# Reshaping a minibinder against farnesyl diphosphate synthase

The target is farnesyl diphosphate synthase from Lachnospiraceae, an enzyme that builds isoprenoid precursors.

Target sequence: MDIKQALQKKKEEVDRILEHFLLEEKGQDRIGRAAMNYSFMAPGKRIRPILLESAFYLFAKEEEERVVLPILHAFMASIEMMHSFSLCHDDLPAMDNDRLRRGQDSTWAHFDEAQGILAGDALSLYAFQSALEAYRTVKCSGALEQNTRLEKKIEERVLSALFLLSKEAGIDGMVGGQVVDILKEGQALSEEELFFIMEKKTAALLKASLLMGAVLAGAGEKEQEALSAYGEALGLAFQIQDDILDEISTTEELGKPVHSDKEEGKTTAYTLYGREGAEKKVREYTEKAVQALDGLHDGGVQSRAGSSPNVPMEKAGGTESLEHPESLEYSESLEHPERTEREYLFLRELTAYLAGRRK

The binder is a helical miniprotein of 88 residues.

Starting sequence: GLEEALRYLLRLLYRNPKNTPMSPRENRAVEMVIREGMAATREARARGDEETADALDRSLKKLDRFARKGNKRKAIVVSEYMIEVINS

Predicted complex (target, then binder):
Amino acid sequence: MDIKQALQKKKEEVDRILEHFLLEEKGQDRIGRAAMNYSFMAPGKRIRPILLESAFYLFAKEEEERVVLPILHAFMASIEMMHSFSLCHDDLPAMDNDRLRRGQDSTWAHFDEAQGILAGDALSLYAFQSALEAYRTVKCSGALEQNTRLEKKIEERVLSALFLLSKEAGIDGMVGGQVVDILKEGQALSEEELFFIMEKKTAALLKASLLMGAVLAGAGEKEQEALSAYGEALGLAFQIQDDILDEISTTEELGKPVHSDKEEGKTTAYTLYGREGAEKKVREYTEKAVQALDGLHDGGVQSRAGSSPNVPMEKAGGTESLEHPESLEYSESLEHPERTEREYLFLRELTAYLAGRRK
Amino acid sequence: GLEEALRYLLRLLYRNPKNTPMSPRENRAVEMVIREGMAATREARARGDEETADALDRSLKKLDRFARKGNKRKAIVVSEYMIEVINS
Repeated sequence: MDIKQALQKKKEEVDRILEHFLLEEKGQDRIGRAAMNYSFMAPGKRIRPILLESAFYLFAKEEEERVVLPILHAFMASIEMMHSFSLCHDDLPAMDNDRLRRGQDSTWAHFDEAQGILAGDALSLYAFQSALEAYRTVKCSGALEQNTRLEKKIEERVLSALFLLSKEAGIDGMVGGQVVDILKEGQALSEEELFFIMEKKTAALLKASLLMGAVLAGAGEKEQEALSAYGEALGLAFQIQDDILDEISTTEELGKPVHSDKEEGKTTAYTLYGREGAEKKVREYTEKAVQALDGLHDGGVQSRAGSSPNVPMEKAGGTESLEHPESLEYSESLEHPERTEREYLFLRELTAYLAGRRK
Repeated sequence: GLEEALRYLLRLLYRNPKNTPMSPRENRAVEMVIREGMAATREARARGDEETADALDRSLKKLDRFARKGNKRKAIVVSEYMIEVINS
């Protein structure tokens, strides 16, 4: 698989999806709507909605997909709105005081500080509004009218996804991590404090993305536990690699950052463990992430049906299912085995790619 | 382009590399690098070169911070790094 080409295709698809969630920039509050759009549509990698979508398709059932699709797209936009809110506020003069982001002025630098604050505030709430409106639209459309059991399942899944969004983006997740990051600015961190910040500020939204996608598809508790472990390990590997890359951009390559007496002296995995120690941590968390994915693929996907042909690849026949003979059960499951395998391989290769970034 | 802007900034900084407030000319050179760098970041992202885009995004933020603080030594290092990034 060409992971860079696959990412570019998914990013382009995600960008088209996100365009449907832009606000009309009119009325007396049009400047605030413009600031939200500016933040939300700033060019980015779209990793969080990509993870959400991939996790959904790992478990999605054909009969549910068309009904759930508008809801899926809304949650993909919602997680990106949460991410955009965090960046919008992180750049503020009171926070990191950055006037540049994603090849353009940061939101506060482009508009003003007050509008930067309000745009972030509004994005964090609009994330919930967007998801709720999509659910209400599907419910009011009559698409579920003939299937009370499916309607109840979708409602329960939406409530669970909203809980995950609030918990992992709020005080129990990303915001809680940011509170500690700010409180300890300019101070040396213990290893425990460093990992609290990385787990909350960075890993929480990645984990939420995966879990929300899985929950919307109806994944069970064991699959959710595996994706939680995957998202946590991925988030830690991702953040530690970012710390390494950040340090090499300003270091004479002597293995120590240059500390002026007025520099922040920030504790990172790089400064705590050194370059080699941080690189070892990236490898360790990447391995844990891959192990969680492999455990999901071997244990969750294969054992899920309790029946034979949609699980073991080397024992399955047929051209699309790789070498197994054609059977009646084979025809009923063909649309998902190949897609599920492709999404699993995509996540596995994405993990290696993100952890292996060189710049 | 960005490489030309970076080399011009580096020439100015190499003449007076001590950490002191940026001169008006040095500040204008930094702003030119930032403008060209933002365009290069968007171009790299649009073509799917996410690593170059990320590296430039991080580096431009740092250059802006170092310039505001008068940290010319780190401004030199990050500018040299950006040249490596765009020529890699």

The site on the target includes a charged loop from D96 to D105, a patch around K45, a helical stretch from L245 to T251, and the basic tail R357 to K359. Nothing here is measured in a lab: the structures are computed, and so is every outcome. Each trial modifies the parent sequence, meaning the best design so far.

## Trial 1: M38V and Y81R

The binder's M38, in helix 2, lies against target G103 and Q104, and its Y81, in helix 4, rests on target S249. Do these replacements make the binder less sticky?

Yes, it is predicted to be far less sticky, and no reliable complex emerges. Valine may be too short, or arginine unwelcome near the basic tail, but the effects cannot be separated. Neither is kept.

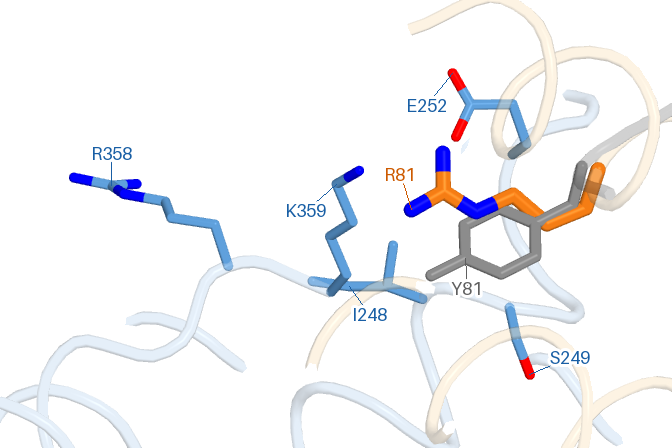
Y81R near target S249, R358 and K359, with the old side chain gray, the new one orange and target residues blue. These views use one predicted model apiece and draw its polar contacts as dashes; a bond that most other predictions lack is treated as absent in the text.

## Trial 2: K62F and R68Y

In binder helix 3, K62 forms a salt bridge with target D246, hydrogen-bonds to its backbone and to S249, and touches T250. Binder R68 hydrogen-bonds to the backbone of target N97. Is this variant a stronger binder?

No, it is predicted to be far weaker, with no trustworthy placement. Phenylalanine cannot supply lysine's polar bonds, a plausible cause, though R68Y may contribute. Both are dropped.

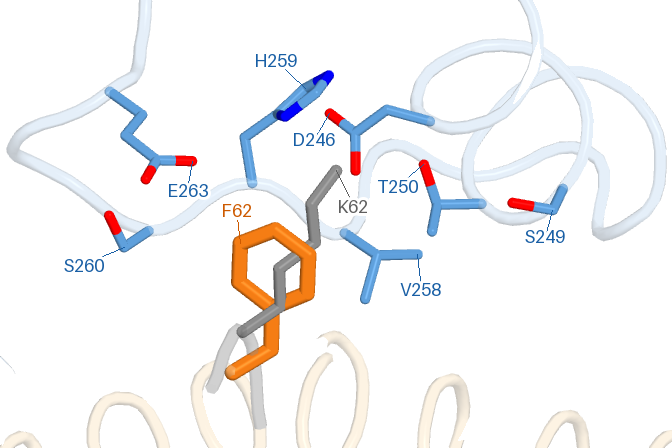
K62F beside target D246, S249 and T250.

## Trial 3: K61M

Binder K61, in helix 3, packs against target L100 and R101, close to the latter's positive charge. Is methionine likely to reinforce the interaction?

No, the interaction is predicted to be badly undermined, and the binder finds no convincing position. Removing an apparent repulsion sounds helpful, so the contacts do not explain this. Perhaps the lysine's charge suits the nearby target D98. K61 stays.

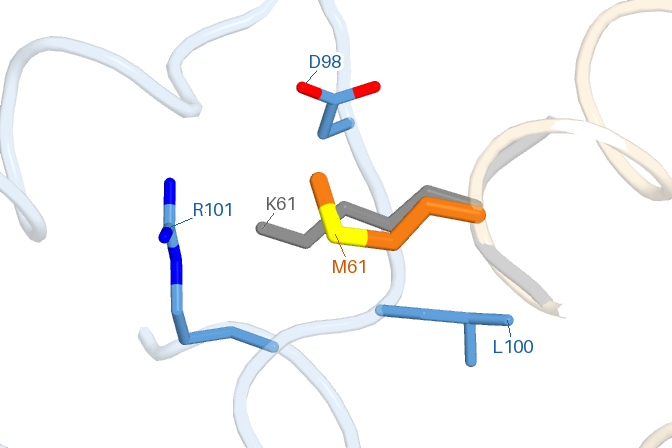
K61M among target D98, L100 and R101.

## Trial 4: E51R

Binder E51, in helix 3, lies against target R357 and K359 and hydrogen-bonds to the backbone of R358. With arginine here, how does binding compare with the parent sequence?

Predicted binding is far worse, with no dependable arrangement. Putting a positive charge against this basic tail probably turns attraction into repulsion. E51 stays.

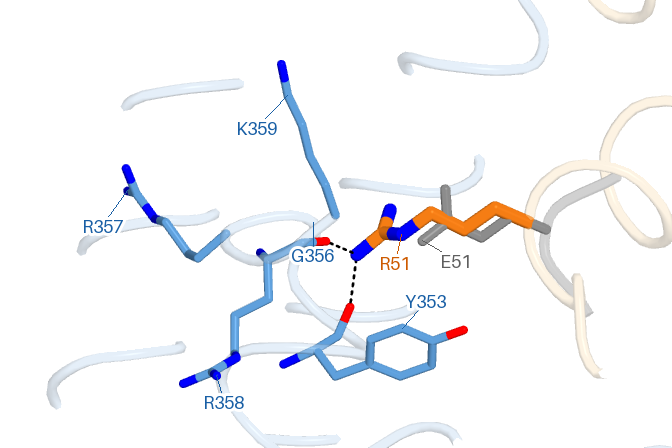
E51R at target R357, R358 and K359.

## Trial 5: S59K and R68Y

Binder S59, in helix 3, only grazes target S249, while R68 bonds to the target's N97 backbone. Does this pair make the binder less sticky?

Yes, it is predicted to be less sticky. K59 bonds to target D246 and S249, but binder K62 loses its hydrogen bonds there, and F66 leaves target T250. Y68 finds no lasting partner, although binder R65 and K74 gain bonds to target D96 and E264, respectively. The lysines may be competing, or the lost N97 bond may matter. Neither replacement is kept.

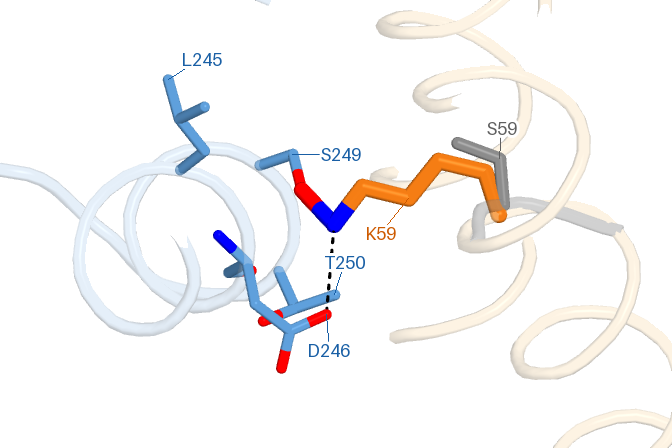
S59K beside target D246, S249 and T250.

## Trial 6: T41S and K61M

Binder T41, in helix 2, sits on target G103, and K61 lies along target L100 and R101. Does this combination bind more strongly?

No, it is predicted to bind far more weakly and has no reliable placement. K61M does this alone, so we learn only that serine does not rescue it. Both are discarded.

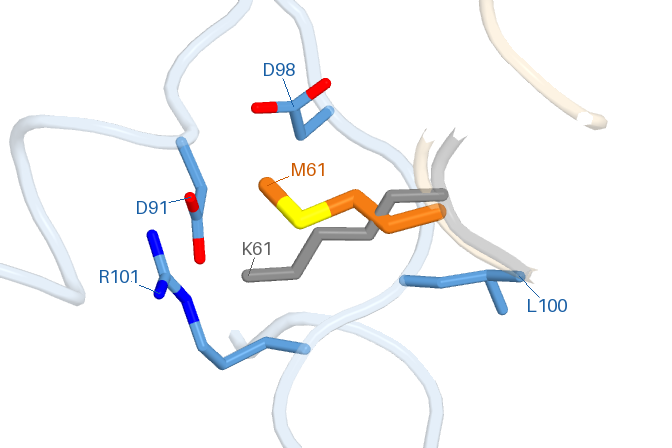
K61M with target D91, D98, L100 and R101.

## Trial 7: E51Q and D64N

Binder E51 meets the target's basic tail, and D64, also in helix 3, forms a salt bridge with target R99. Are the corresponding amides likely to reinforce the interaction?

No, the prediction is that they undermine it. Q51 keeps glutamate's contacts, while N64 trades the salt bridge for a hydrogen bond. Binder M38 gains target L100, but R68 loses target N97. Charge seems to matter beyond shape, though we cannot say at which position. Both acids stay.

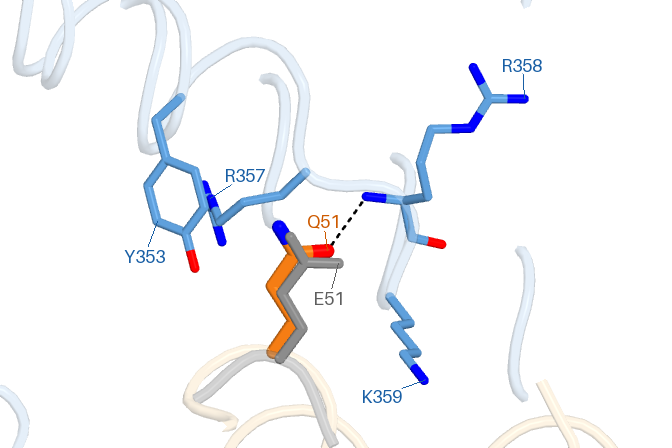
E51Q against target R357, R358 and K359.

## Trial 8: D57N and R73W

Binder D57, in helix 3, hydrogen-bonds to the backbone of target R102, while R73, in helix 4, has no consistent partner. How does the variant compare with the parent sequence?

It is predicted to bind far worse, and the complex is uncertain. The arginine-rich loop may favor an acid, or the bulky tryptophan may be disruptive. Neither replacement goes forward.

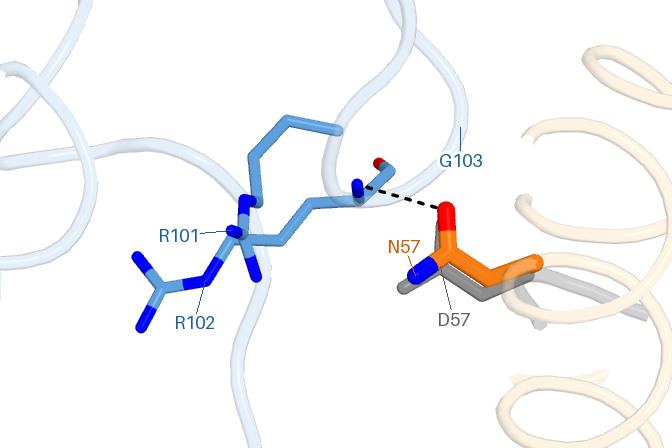
D57N near target R101, R102 and G103.

## Trial 9: K74E

Binder K74, in helix 4, touches target V258. Does reversing its charge make the binder less sticky?

No, predicted stickiness is about the same. E74 still touches V258, suggesting that this contact relies on the side chain's carbon stem. The parent sequence is unchanged.

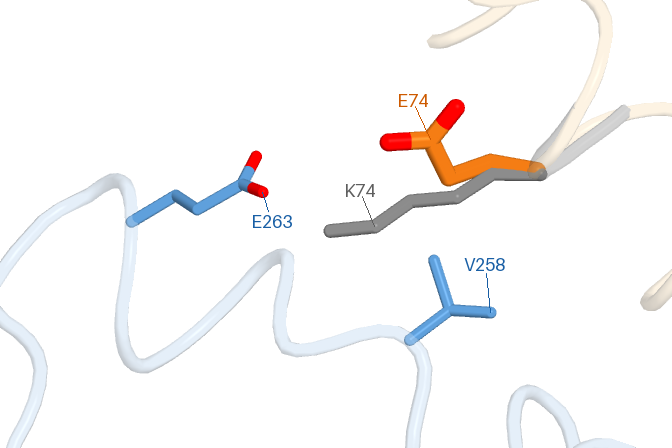
K74E near target V258 and E263.

## Trial 10: R28A and K74E

Binder R28, in helix 2, makes no lasting contact with the target, and K74 rests on target V258. Is this variant a stronger binder?

Yes, it is predicted to be stronger. E74 keeps V258 and adds hydrogen bonds to target S260, while A28 has no steady partner. Since K74E alone changes little, R28A appears to matter, perhaps only in combination. Its contacts do not say why, but less positive charge may suit this basic site. Both replacements enter the parent sequence.

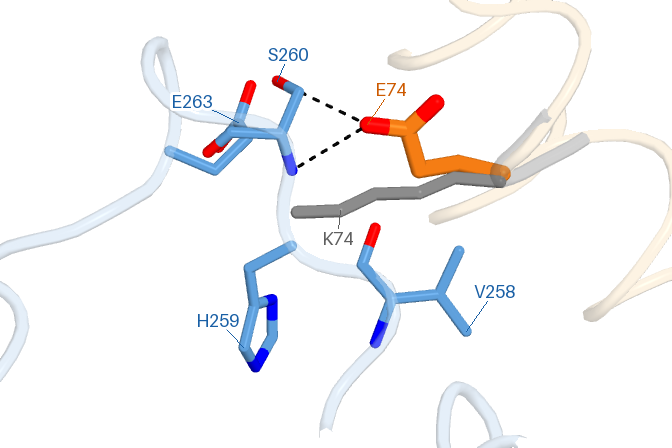
K74E alongside target V258, H259, S260 and E263.

## Trial 11: R45I

In the starting complex, binder R45, in helix 2, packs on target P43 and G44, makes a backbone hydrogen bond with target K11, and sits near the like-charged target K45. Is isoleucine likely to reinforce the interaction?

Yes, it is predicted to reinforce it greatly. I45 packs against target P43 and R102. R102 also gains packing from binder T41 and a salt bridge with binder E50, while some packing by binder D54, K61 and D64 is lost. A compact, uncharged side chain probably relieves repulsion and lets R102 settle in. R45I joins the parent sequence.

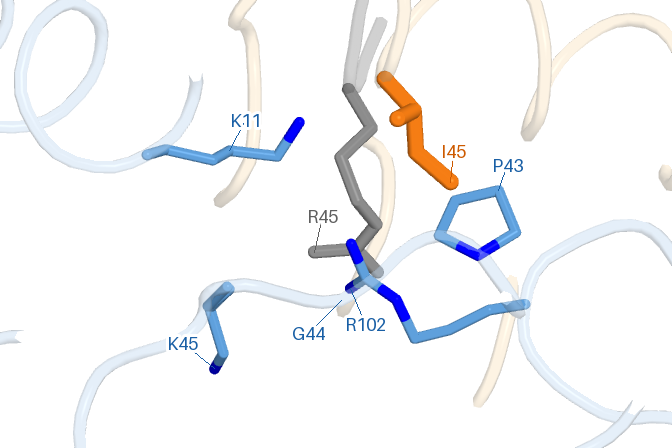
R45I among target P43, G44, K45 and R102.

## Trial 12: R58M and K62R

Binder R58, in helix 3, packs on target L245 and D246, while K62 bonds to target D246 and S249. How does this variant compare with the parent sequence?

It is predicted to bind worse. M58 preserves the packing. R62 keeps the D246 backbone bond and gains a hydrogen bond to target T250, but loses the salt bridge and the S249 bond. Binder E51, F66 and R73 also lose contacts. Lysine may fit this spot better, although losing R58's charge could also count. Both are dropped.

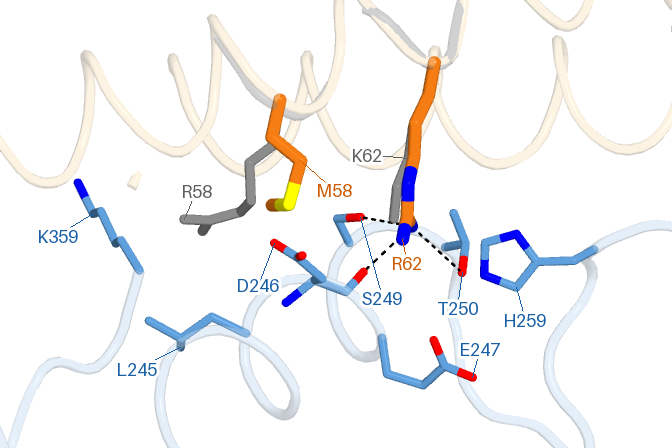
K62R and R58M near target L245, D246, S249 and T250.

## Trial 13: E80H

Binder E80, in helix 4, has no steady partner on the target. Does histidine make the binder less sticky?

No, it is predicted to be about equally sticky. H80 likewise finds no partner, which probably explains the indifference. Binder E74 regains its bonds to target S260, which evidently come and go. E80 stays.

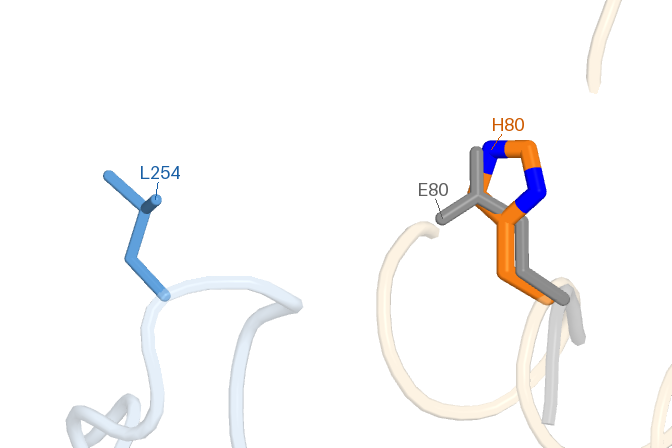
E80H near target L254.

## What this target wants

The best design carries R28A, K74E and R45I, and is predicted to bind far better than the start, with a confidently modelled interface.

Final sequence: GLEEALRYLLRLLYRNPKNTPMSPRENAAVEMVIREGMAATREAIARGDEETADALDRSLKKLDRFARKGNKREAIVVSEYMIEVINS

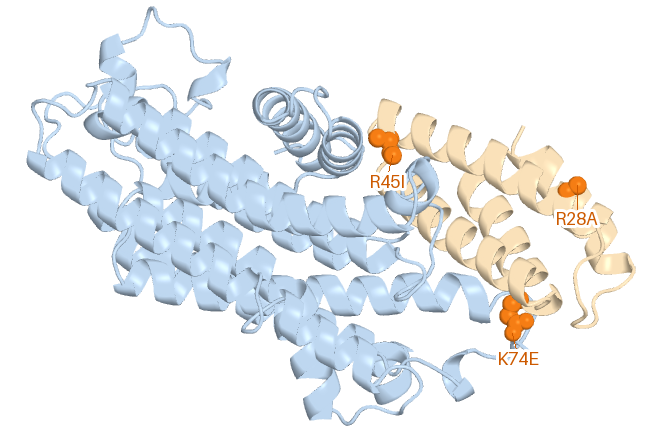
The final complex, with the target pale blue, the binder pale orange and the replaced side chains as orange spheres.

Binder helices 2 and 3 carry most of the interface. The predictions favor an uncharged, hydrophobic side chain at binder position 45, against target P43 and R102, with I34, M38 and T41 packing along the target's L100 to Q104 loop. They favor acids facing the target's basic groups: most clearly E51 at the tail, and probably E50, D54 and D57 around R102, and D64 at R99.

Positive charge still has its places. The predictions favor lysine at binder position 61 and, less certainly because it is never replaced alone, at 62, facing target D246 and S249. Binder positions 74 and 80 appear tolerant, and alanine at 28 helps alongside E74.

The predictions argue against arginine at binder position 45 or 51 and methionine at 61. More tentatively, they discourage neutralizing interface acids or adding a lysine that competes for K62's partners.